# Mutating a minibinder against a KfrB domain-containing protein

The target was a KfrB domain-containing protein from Pseudomonas.

Target sequence: MKGYLPSVLMKPERSLKICVLNGSRQIEMVIDGQWVCLEVKPEAGLPRGIYQLADAKDPTQTRESAAYSSAIVHVNDRHVWQFSDDGIVKHARSLFKGEPKVGQPYDVSYEGGRGIAVDVPQQERAKHRVHTPESGLSLGR

Starting binder sequence: GKEYEIEALIEPAEEDGKPVLAVRVDAKELAAIFPIPLKKEKVSVIYRGRRYRLVEYKVNEKGELVTVVMLFKLKQ

Here is the predicted structure of the unmutated complex.
């Protein structure tokens, strides 16, 4: 069956997206102009939603320093995608020494557009914050 | 008709200047409400106070049935 979705919901050939629903995450790719499910995996603690990896920012495209500290969205042999305050950021897989895991937070820094090697997750630091927001919301002041 | 609540991922969009929705749901949850294959005339959704009619859908069958992605168009 040919694609039926509006063109505005499509992305270039081989673009990726992650769809998290009902405890599962689907890894989808554009193949021959259609979203095709490649894999189905556990949600790994990711929030429900649709994550368009084609829209990820690449910190090496600027000369600015940057720091990221959120959870990993997706990993393949070339890249690691991570949540950020204003979307999703894409890192070279080679920046990470170990095997980054989806759902785990990492500290990733760039100095003048050059990424600093990432060794370990921030797992130990994240554990001492015991704040469980209602329906995923944090209570603020 | 009866109204049912189902967990969904909704992508609002436009086609030829007209509002449409792409709606992704769990296939087993949908099948508990409507037999698959769906009868398009019997499926609609209310989104932000407006009714949309089912136009087309695709069942994702990677391994087991996982999701159904439905395209709805605004009902005039």
């Amino acid at each position: 069956m040919k694609g039926y979705l509006p063109s505005v919901l499509m992305k270039p050939e081989r673009s990726l997206k992650i769809c998290v629903l009902n405890g599962s995450r689907q890894i989808e790719m554009v193949i021959d102009g259609q979203w095709v499910c490649l894999e189905v995996k556990p949600e790994a603690g990711l929030p429900r939603g649709i994550y368009q990896l084609a829209d990820a920012k690449d910190p090496t495209q600027t000369r600015e320093s940057a720091a990221y500290s959120s959870a990993i969205v997706h990993v393949n042999d070339r890249h690691v995608w991570q949540f950020s305050d204003d979307g999703i950021v894409k890192h070279a897989r080679s920046l990470f020494k170990g095997e980054p895991k989806v759902g785990q937070p990492y500290d990733v820094s760039y100095e003048g557009g050059r990424g600093i090697a990432v060794d370990v997750p921030q797992q130990e630091r994240a554990k001492h914050r015991v704040h469980t927001p209602e329906s995923g919301l944090s209570l603020g002041r | 008709g009866k109204e049912y609540e189902i967990e969904a991922l909704i992508e609002p969009a436009e086609e030829d200047g007209k509002p449409v929705l792409a709606v992704r749901v769990d296939a087993k949850e949908l099948a508990a409400i409507f037999p698959i294959p769906l009868k398009k005339e019997k499926v609609s959704v209310i989104y932000r106070g407006r009714r949309y009619r089912l136009v087309e859908y695709k069942v994702n069958e990677k391994g087991e049935l996982v999701t159904v992605v439905m395209l709805f168009k605004l009902k005039q």

All structures and effects on binding described here were computed by a predictive model, not measured in a laboratory.

## The binder strands and the site around target Asn22

In round 1, Glu11→Arg, Glu14→Asp and Val66→Trp were together a large setback for predicted binding against the incumbent, the starting design. Binder Glu11, on strand 1, had lain against target Leu9 and Ile50, and binder Val66, on strand 5, against target Gln26 and Val40. The variant could not be placed reliably, perhaps because of the reversed charge or added bulk.

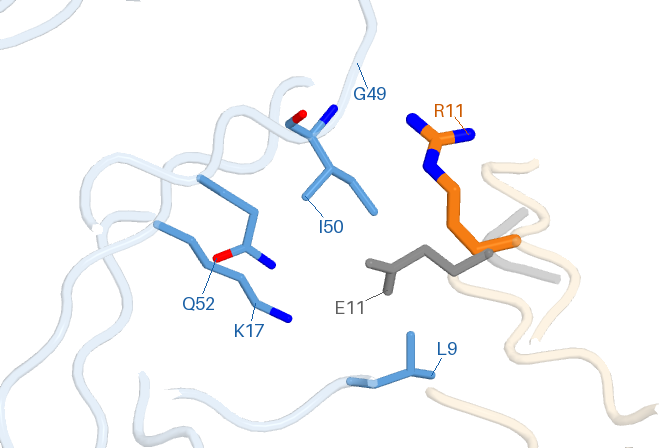
Glu11→Arg overlaid on the earlier pose, with the old side chain gray, the new one orange, and target residues including Leu9, Lys17 and Ile50 blue. Dashes in these pictures mark polar contacts in a single prediction; the discussion ignores those that don't recur across predictions.

Versus the incumbent, the round 2 variant with Glu14→Pro, Asp26→Tyr and Thr67→Leu was predicted to bind far more weakly. Binder Asp26 and Thr67 had hydrogen-bonded to target Asn22 and Gln26, respectively. Leucine cannot form such a side-chain bond, and proline tends to disrupt strands, so either might explain why no dependable pose emerged.

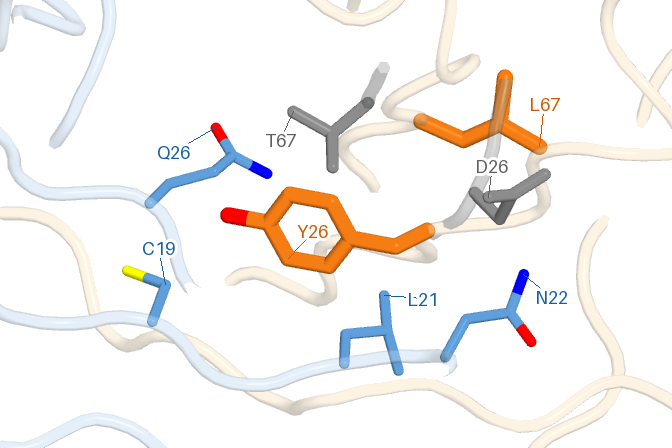
Asp26→Tyr and Thr67→Leu overlaid on the earlier pose, near target Asn22 and Gln26.

The modelled affinity conferred by Asp26→Asn in round 3 roughly equalled the incumbent's. This strand 2 residue lost its hydrogen bond to target Asn22, but binder Glu29 formed one instead, possibly compensating. The mutation was not kept.

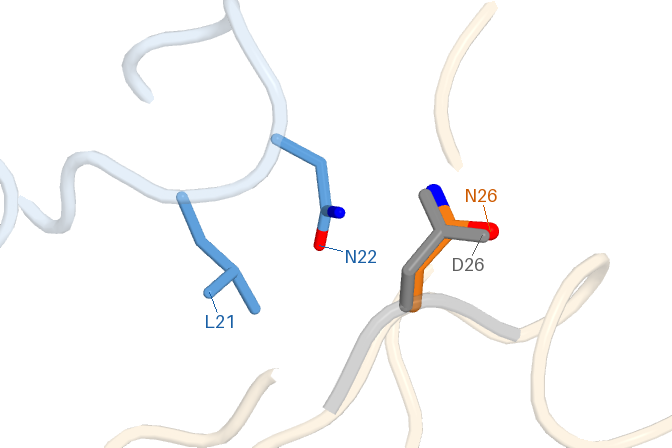
Asp26→Asn beside target Leu21 and Asn22.

Introduced in round 4, Leu9→Ile, Asp26→Lys and Lys58→Phe were a severe setback for computed binding. Binder Leu9 had nestled among target Leu21, Arg48, Gly49 and Ile50, while binder Lys58 had rested on target Tyr4. Isoleucine branches closer to the backbone and may have fitted poorly, but the resulting pose was too uncertain to tell.

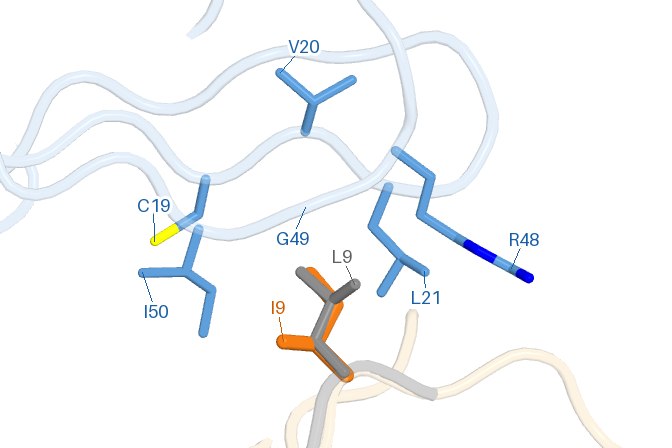
Leu9→Ile overlaid on the earlier pose, among target Cys19, Leu21, Arg48 and Ile50.

## Peripheral contacts and the face of strands 1 and 2

Round 5 combined Ala8→Ser, Glu15→Leu and Lys62→Phe, giving a much weaker predicted binder than the incumbent. Binder Ala8 and Glu15 had only grazed the target, whereas Lys62, on strand 4, had leaned on target Cys37 and Val40. A rigid ring may have been a poor substitute for flexible lysine, though no trustworthy complex was available to confirm this.

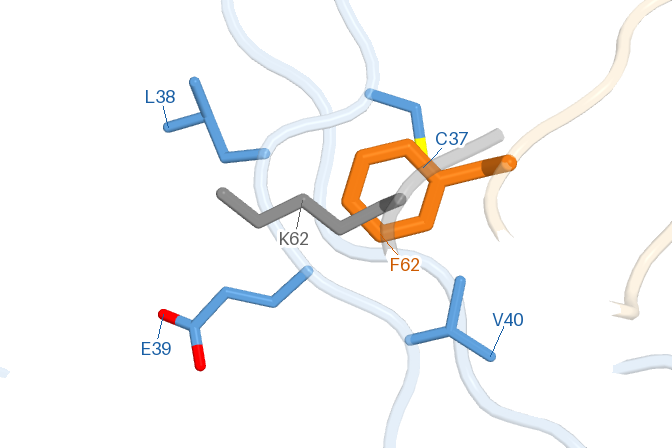
Lys62→Phe with target Cys37, Leu38, Glu39 and Val40.

In round 6, the affinity expected from Glu14→Val about matched the incumbent's, and the mutation was set aside. The glutamate had skimmed target Pro6 and Val8, and valine skimmed only the latter, so little contact was at stake.

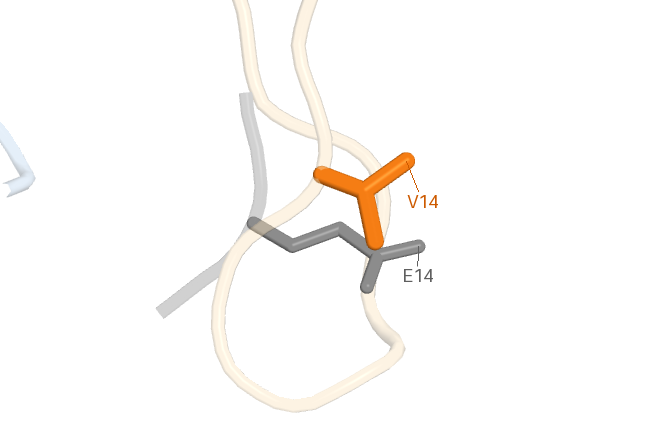
Glu14→Val, with no target residue near enough to draw.

Leu9→Ile, Glu11→Leu and Arg24→Glu, introduced in round 7, greatly impaired predicted binding and left the pose unresolved. Binder Arg24, on strand 2, had touched target Cys19, hydrogen-bonded to target Gln26 and formed a salt bridge with target Glu28, despite the like charge of target Lys17 nearby. Reversing its charge would turn that bridge into repulsion, one plausible contributor.

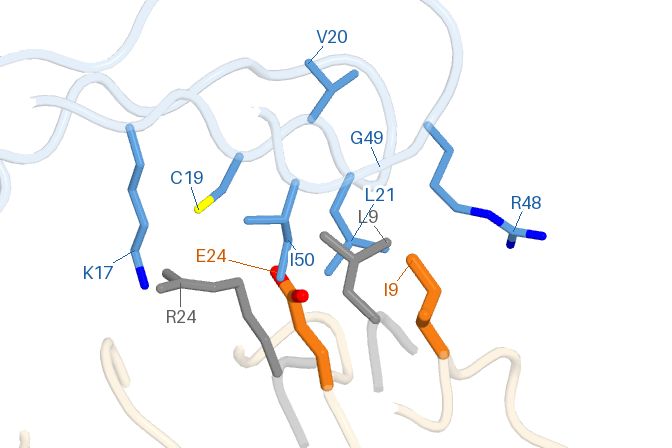
Arg24→Glu and Leu9→Ile overlaid on the earlier pose, near target Lys17, Cys19, Leu21 and Ile50.

The Pro19→Asp variant of round 8 was modelled as about as good a binder as the incumbent, which stayed. Neither side chain at this strand 2 position engaged the target consistently, although binder Glu15 settled against target Pro6.

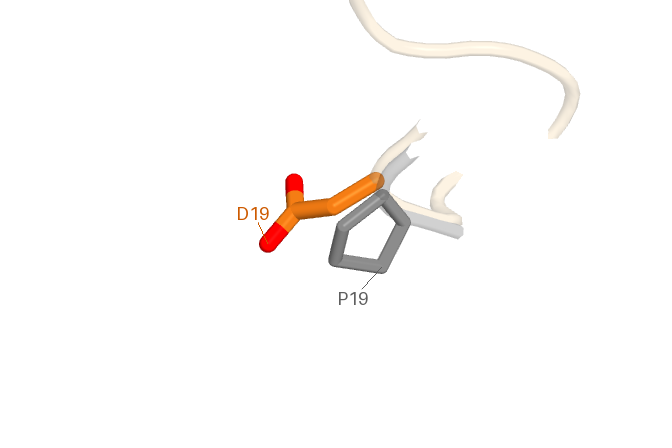
Pro19→Asp, with no target residue within drawing range.

The predicted affinity with Glu14→Asn in round 9 trailed the incumbent's by a wide margin. The glutamate's marginal contacts did not explain the loss of a reliable pose. Asparagine, like the aspartate and proline tried earlier, suits strands less well than valine, suggesting that this position mattered for the binder's own shape.

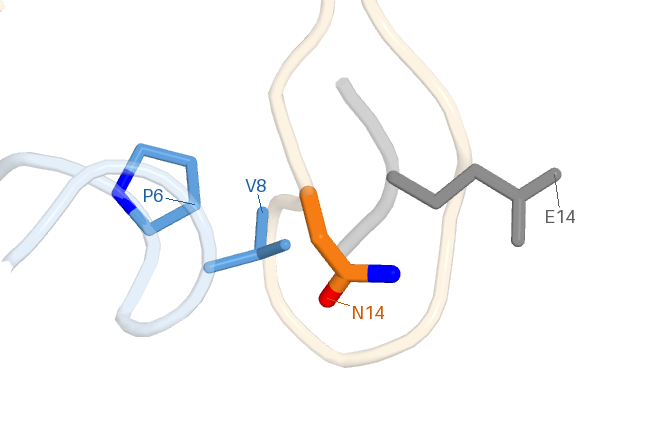
Glu14→Asn overlaid on the earlier pose, near target Pro6 and Val8.

## Around target Asn22, Pro6 and Leu9

In round 10, Pro19→Asp, Asp26→Asn and Glu61→Lys together improved predicted binding, and the variant became the incumbent. Binder positions 19 and 61 made no lasting target contact, and position 26 again gave up its hydrogen bond. Elsewhere, binder Glu7 hydrogen-bonded to target Asn22, binder Leu9 reached target Cys19, and binder Glu15 met target Pro6. The first two mutations had each been neutral alone, pointing to an indirect effect of either Glu61→Lys or the combination.

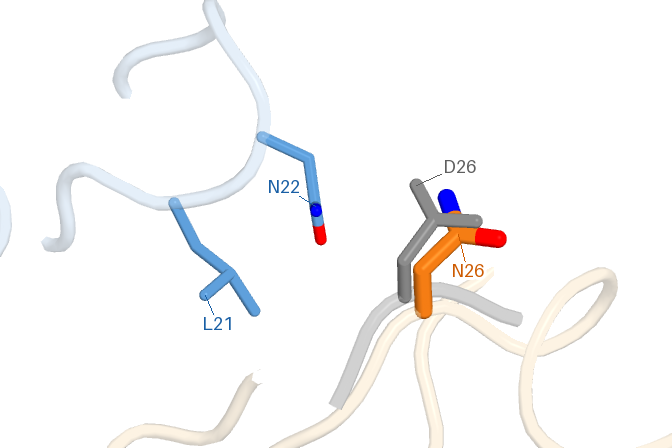
Asp26→Asn next to target Leu21 and Asn22.

Against this incumbent, the round 11 variant with Val20→Tyr, Arg50→Asn and Asn60→Ile was the stronger predicted binder, and all three mutations were carried forward. Binder Tyr20 lay against target Pro6, which valine had by then only brushed, and aromatic rings often pair well with proline. Binder Glu15 gained hydrogen bonds to target Ser7, and binder Thr67 recovered its bond to target Gln26. Binder Ile60 made only faint contact and Asn50 nothing steady, but no mutation's contribution was isolated.

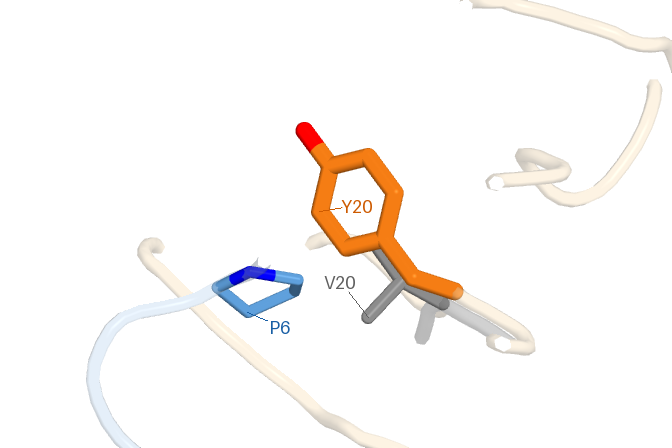
Val20→Tyr beside target Pro6.

The computed affinity conferred by Leu9→Phe, Tyr20→Arg and Arg24→Gly in round 12 fell far below the incumbent's. No credible pose remained. The mutations removed the ring facing target Pro6 and the arginine bonded to target Gln26 and Glu28, while phenylalanine may have crowded the site of binder Leu9.

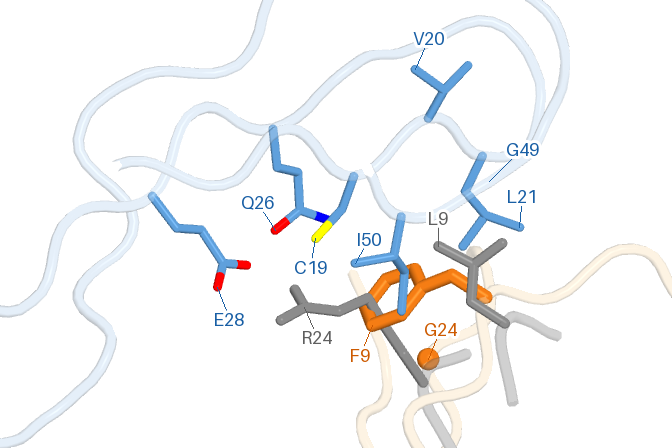
Leu9→Phe and Arg24→Gly with target Cys19, Leu21, Gln26, Glu28 and Ile50.

Introduced alone in round 13, Ala13→Ile was a major setback for modelled binding. The strand 1 alanine had fitted against target Pro6 and Leu9, whereas isoleucine met target Val8 and Leu9. Binder Glu15 and Tyr20 both came off target Pro6, and Glu15 lost its bond to the backbone of target Ser7. The larger side chain apparently displaced this patch, and new contacts with target Leu5 and Gly140 did not compensate.

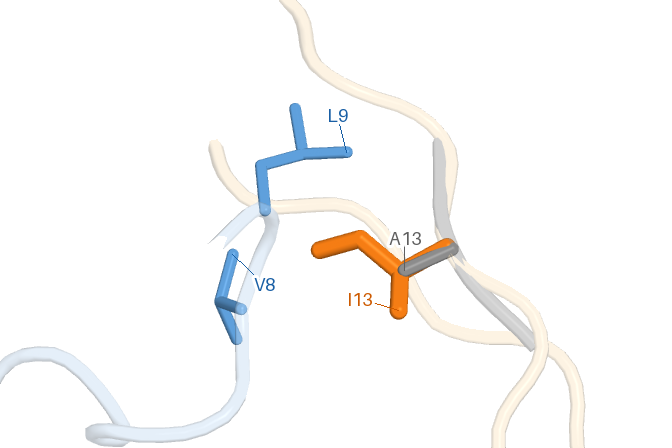
Ala13→Ile near target Val8 and Leu9, with the old binder overlaid on the new pose.

## The target's N-terminal segment and the Arg48 loop

The round 14 variant, carrying Phe34→Leu, Lys58→Ser and Leu65→Gly, was predicted to be far weaker than the incumbent. Binder Ser58 added hydrogen bonds to target Met1 and Tyr4, but binder Val69 lost contact with that tyrosine. Glycine also gave up most of the packing between binder Leu65 and target Gln26 and Val40. Lost packing may have outweighed the new bonds, although the loop mutation at binder position 34 could have acted indirectly.

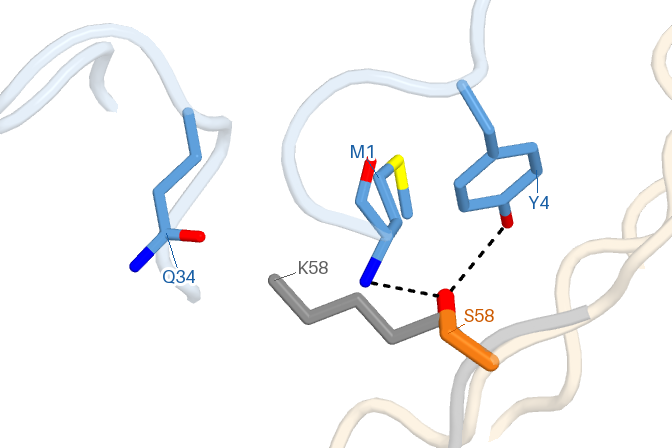
Lys58→Ser with target Met1, Tyr4 and Gln34.

In round 15, the affinity expected from Leu9→Phe, Glu11→Gln and Leu71→Phe lagged far behind the incumbent's, and the binder's placement became uncertain. Rings may have been too large for sites where leucines had met target Ile50 and Pro6. Removing the charge of binder Glu11, near target Lys17, may also have contributed.

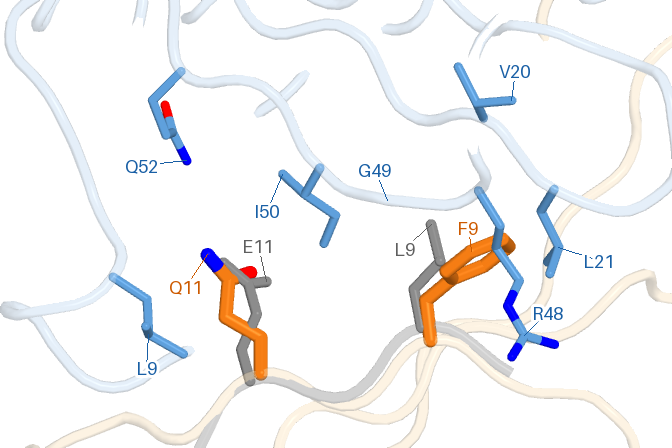
Leu9→Phe and Glu11→Gln overlaid on the earlier pose, near target Leu9, Leu21, Arg48 and Ile50.

Glu11→Gln, Ala22→Phe and Lys58→Ile, introduced in round 16, sharply set back predicted binding and yielded no convincing complex. Binder Ala22 had sat just within reach of target Leu5 and Leu9, perhaps leaving too little room for a ring. The other mutations altered residues facing target Ile50 and Tyr4, so the cause remained open.

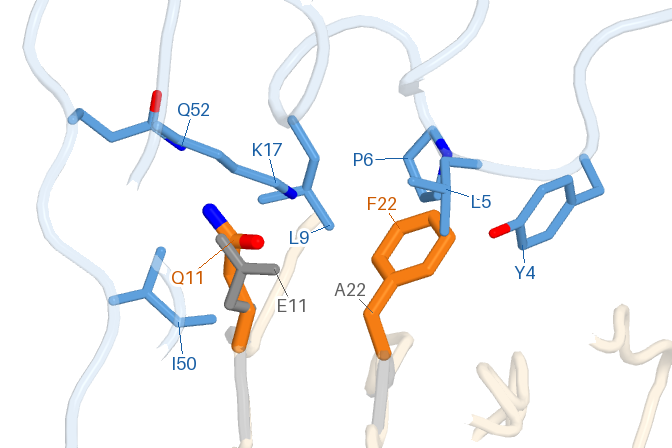
Glu11→Gln and Ala22→Phe overlaid on the earlier pose, near target Leu5, Leu9, Lys17 and Ile50.

Versus the incumbent, the round 17 variant with Glu7→Asp, Glu15→His and Glu56→Trp was computed to bind much more weakly. The shorter binder Asp7 kept the salt bridge to target Arg48 but no longer reached target Leu21 or Asn22. Binder His15 lacked the hydrogen bonds to target Ser7. Binder Trp56 lay on target Gly3 instead of Tyr4, and binder Lys58 and Val69 also left that tyrosine. Any of these losses could have mattered.

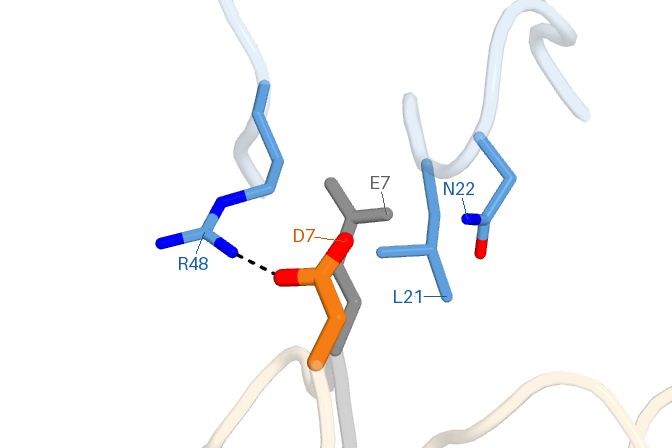
Glu7→Asp with target Leu21, Asn22 and Arg48.

## The turn between binder strands 4 and 5

The predicted affinity conferred by Gly63→Ala in round 18 exceeded the incumbent's, and the mutation was kept. Neither residue held a stable contact with the target, so contacts did not explain the gain. Alanine may have stiffened the loop between binder Lys62 and Leu65, both of which met target Val40.

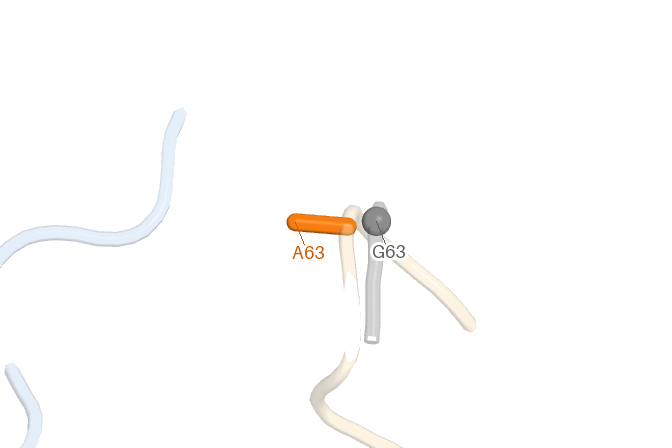
Gly63→Ala, with no target residue close enough to show.

## What the target wanted at the interface

The best design carried Pro19→Asp, Val20→Tyr, Asp26→Asn, Arg50→Asn, Asn60→Ile, Glu61→Lys and Gly63→Ala. It was predicted to bind far better than the starting design, with a confidently modelled interface.

Final binder sequence: GKEYEIEALIEPAEEDGKDYLAVRVNAKELAAIFPIPLKKEKVSVIYRGNRYRLVEYKVIKKAELVTVVMLFKLKQ

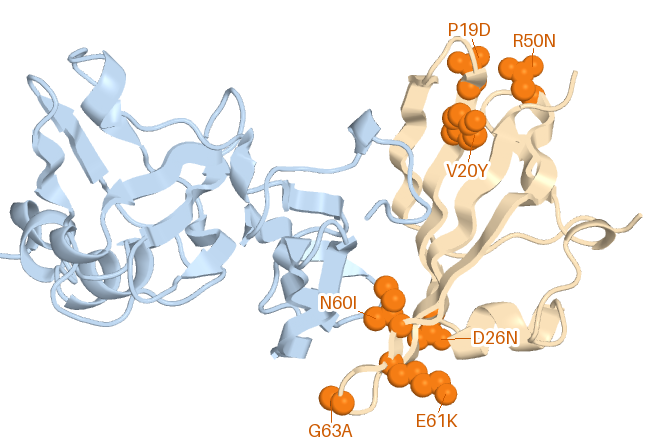
The final complex, with the target pale blue, the binder pale orange and side chains that differ from the start shown as orange spheres.

The predictions favored a leucine at binder position 9, seated among target Cys19, Leu21 and Ile50, with complementary charges around it. In the final model, binder Glu7, Glu11 and Arg24 formed salt bridges with target Arg48, Lys17 and Glu28, respectively. Binder Glu7 and Glu29 hydrogen-bonded to target Asn22, and binder Arg24 and Thr67 to target Gln26.

Around target Pro6 and Ser7, the favored binder had a small Ala13, a hydrogen-bond-accepting Glu15 and an aromatic Tyr20. Binder Glu56, Lys58, Val69 and Leu71 offered aliphatic surface to target Tyr4, as binder Lys62 and Leu65 did to target Val40, with alanine preferred over glycine in the turn between them.

The clearest mutations to avoid, each tested alone, were the bulky Ala13→Ile and the potentially strand-weakening Glu14→Asn. The predictions also disfavored variants that replaced binder Leu9, removed the charges at binder positions 11 and 24, or changed the residues covering target Tyr4, although that evidence came only from combined mutations.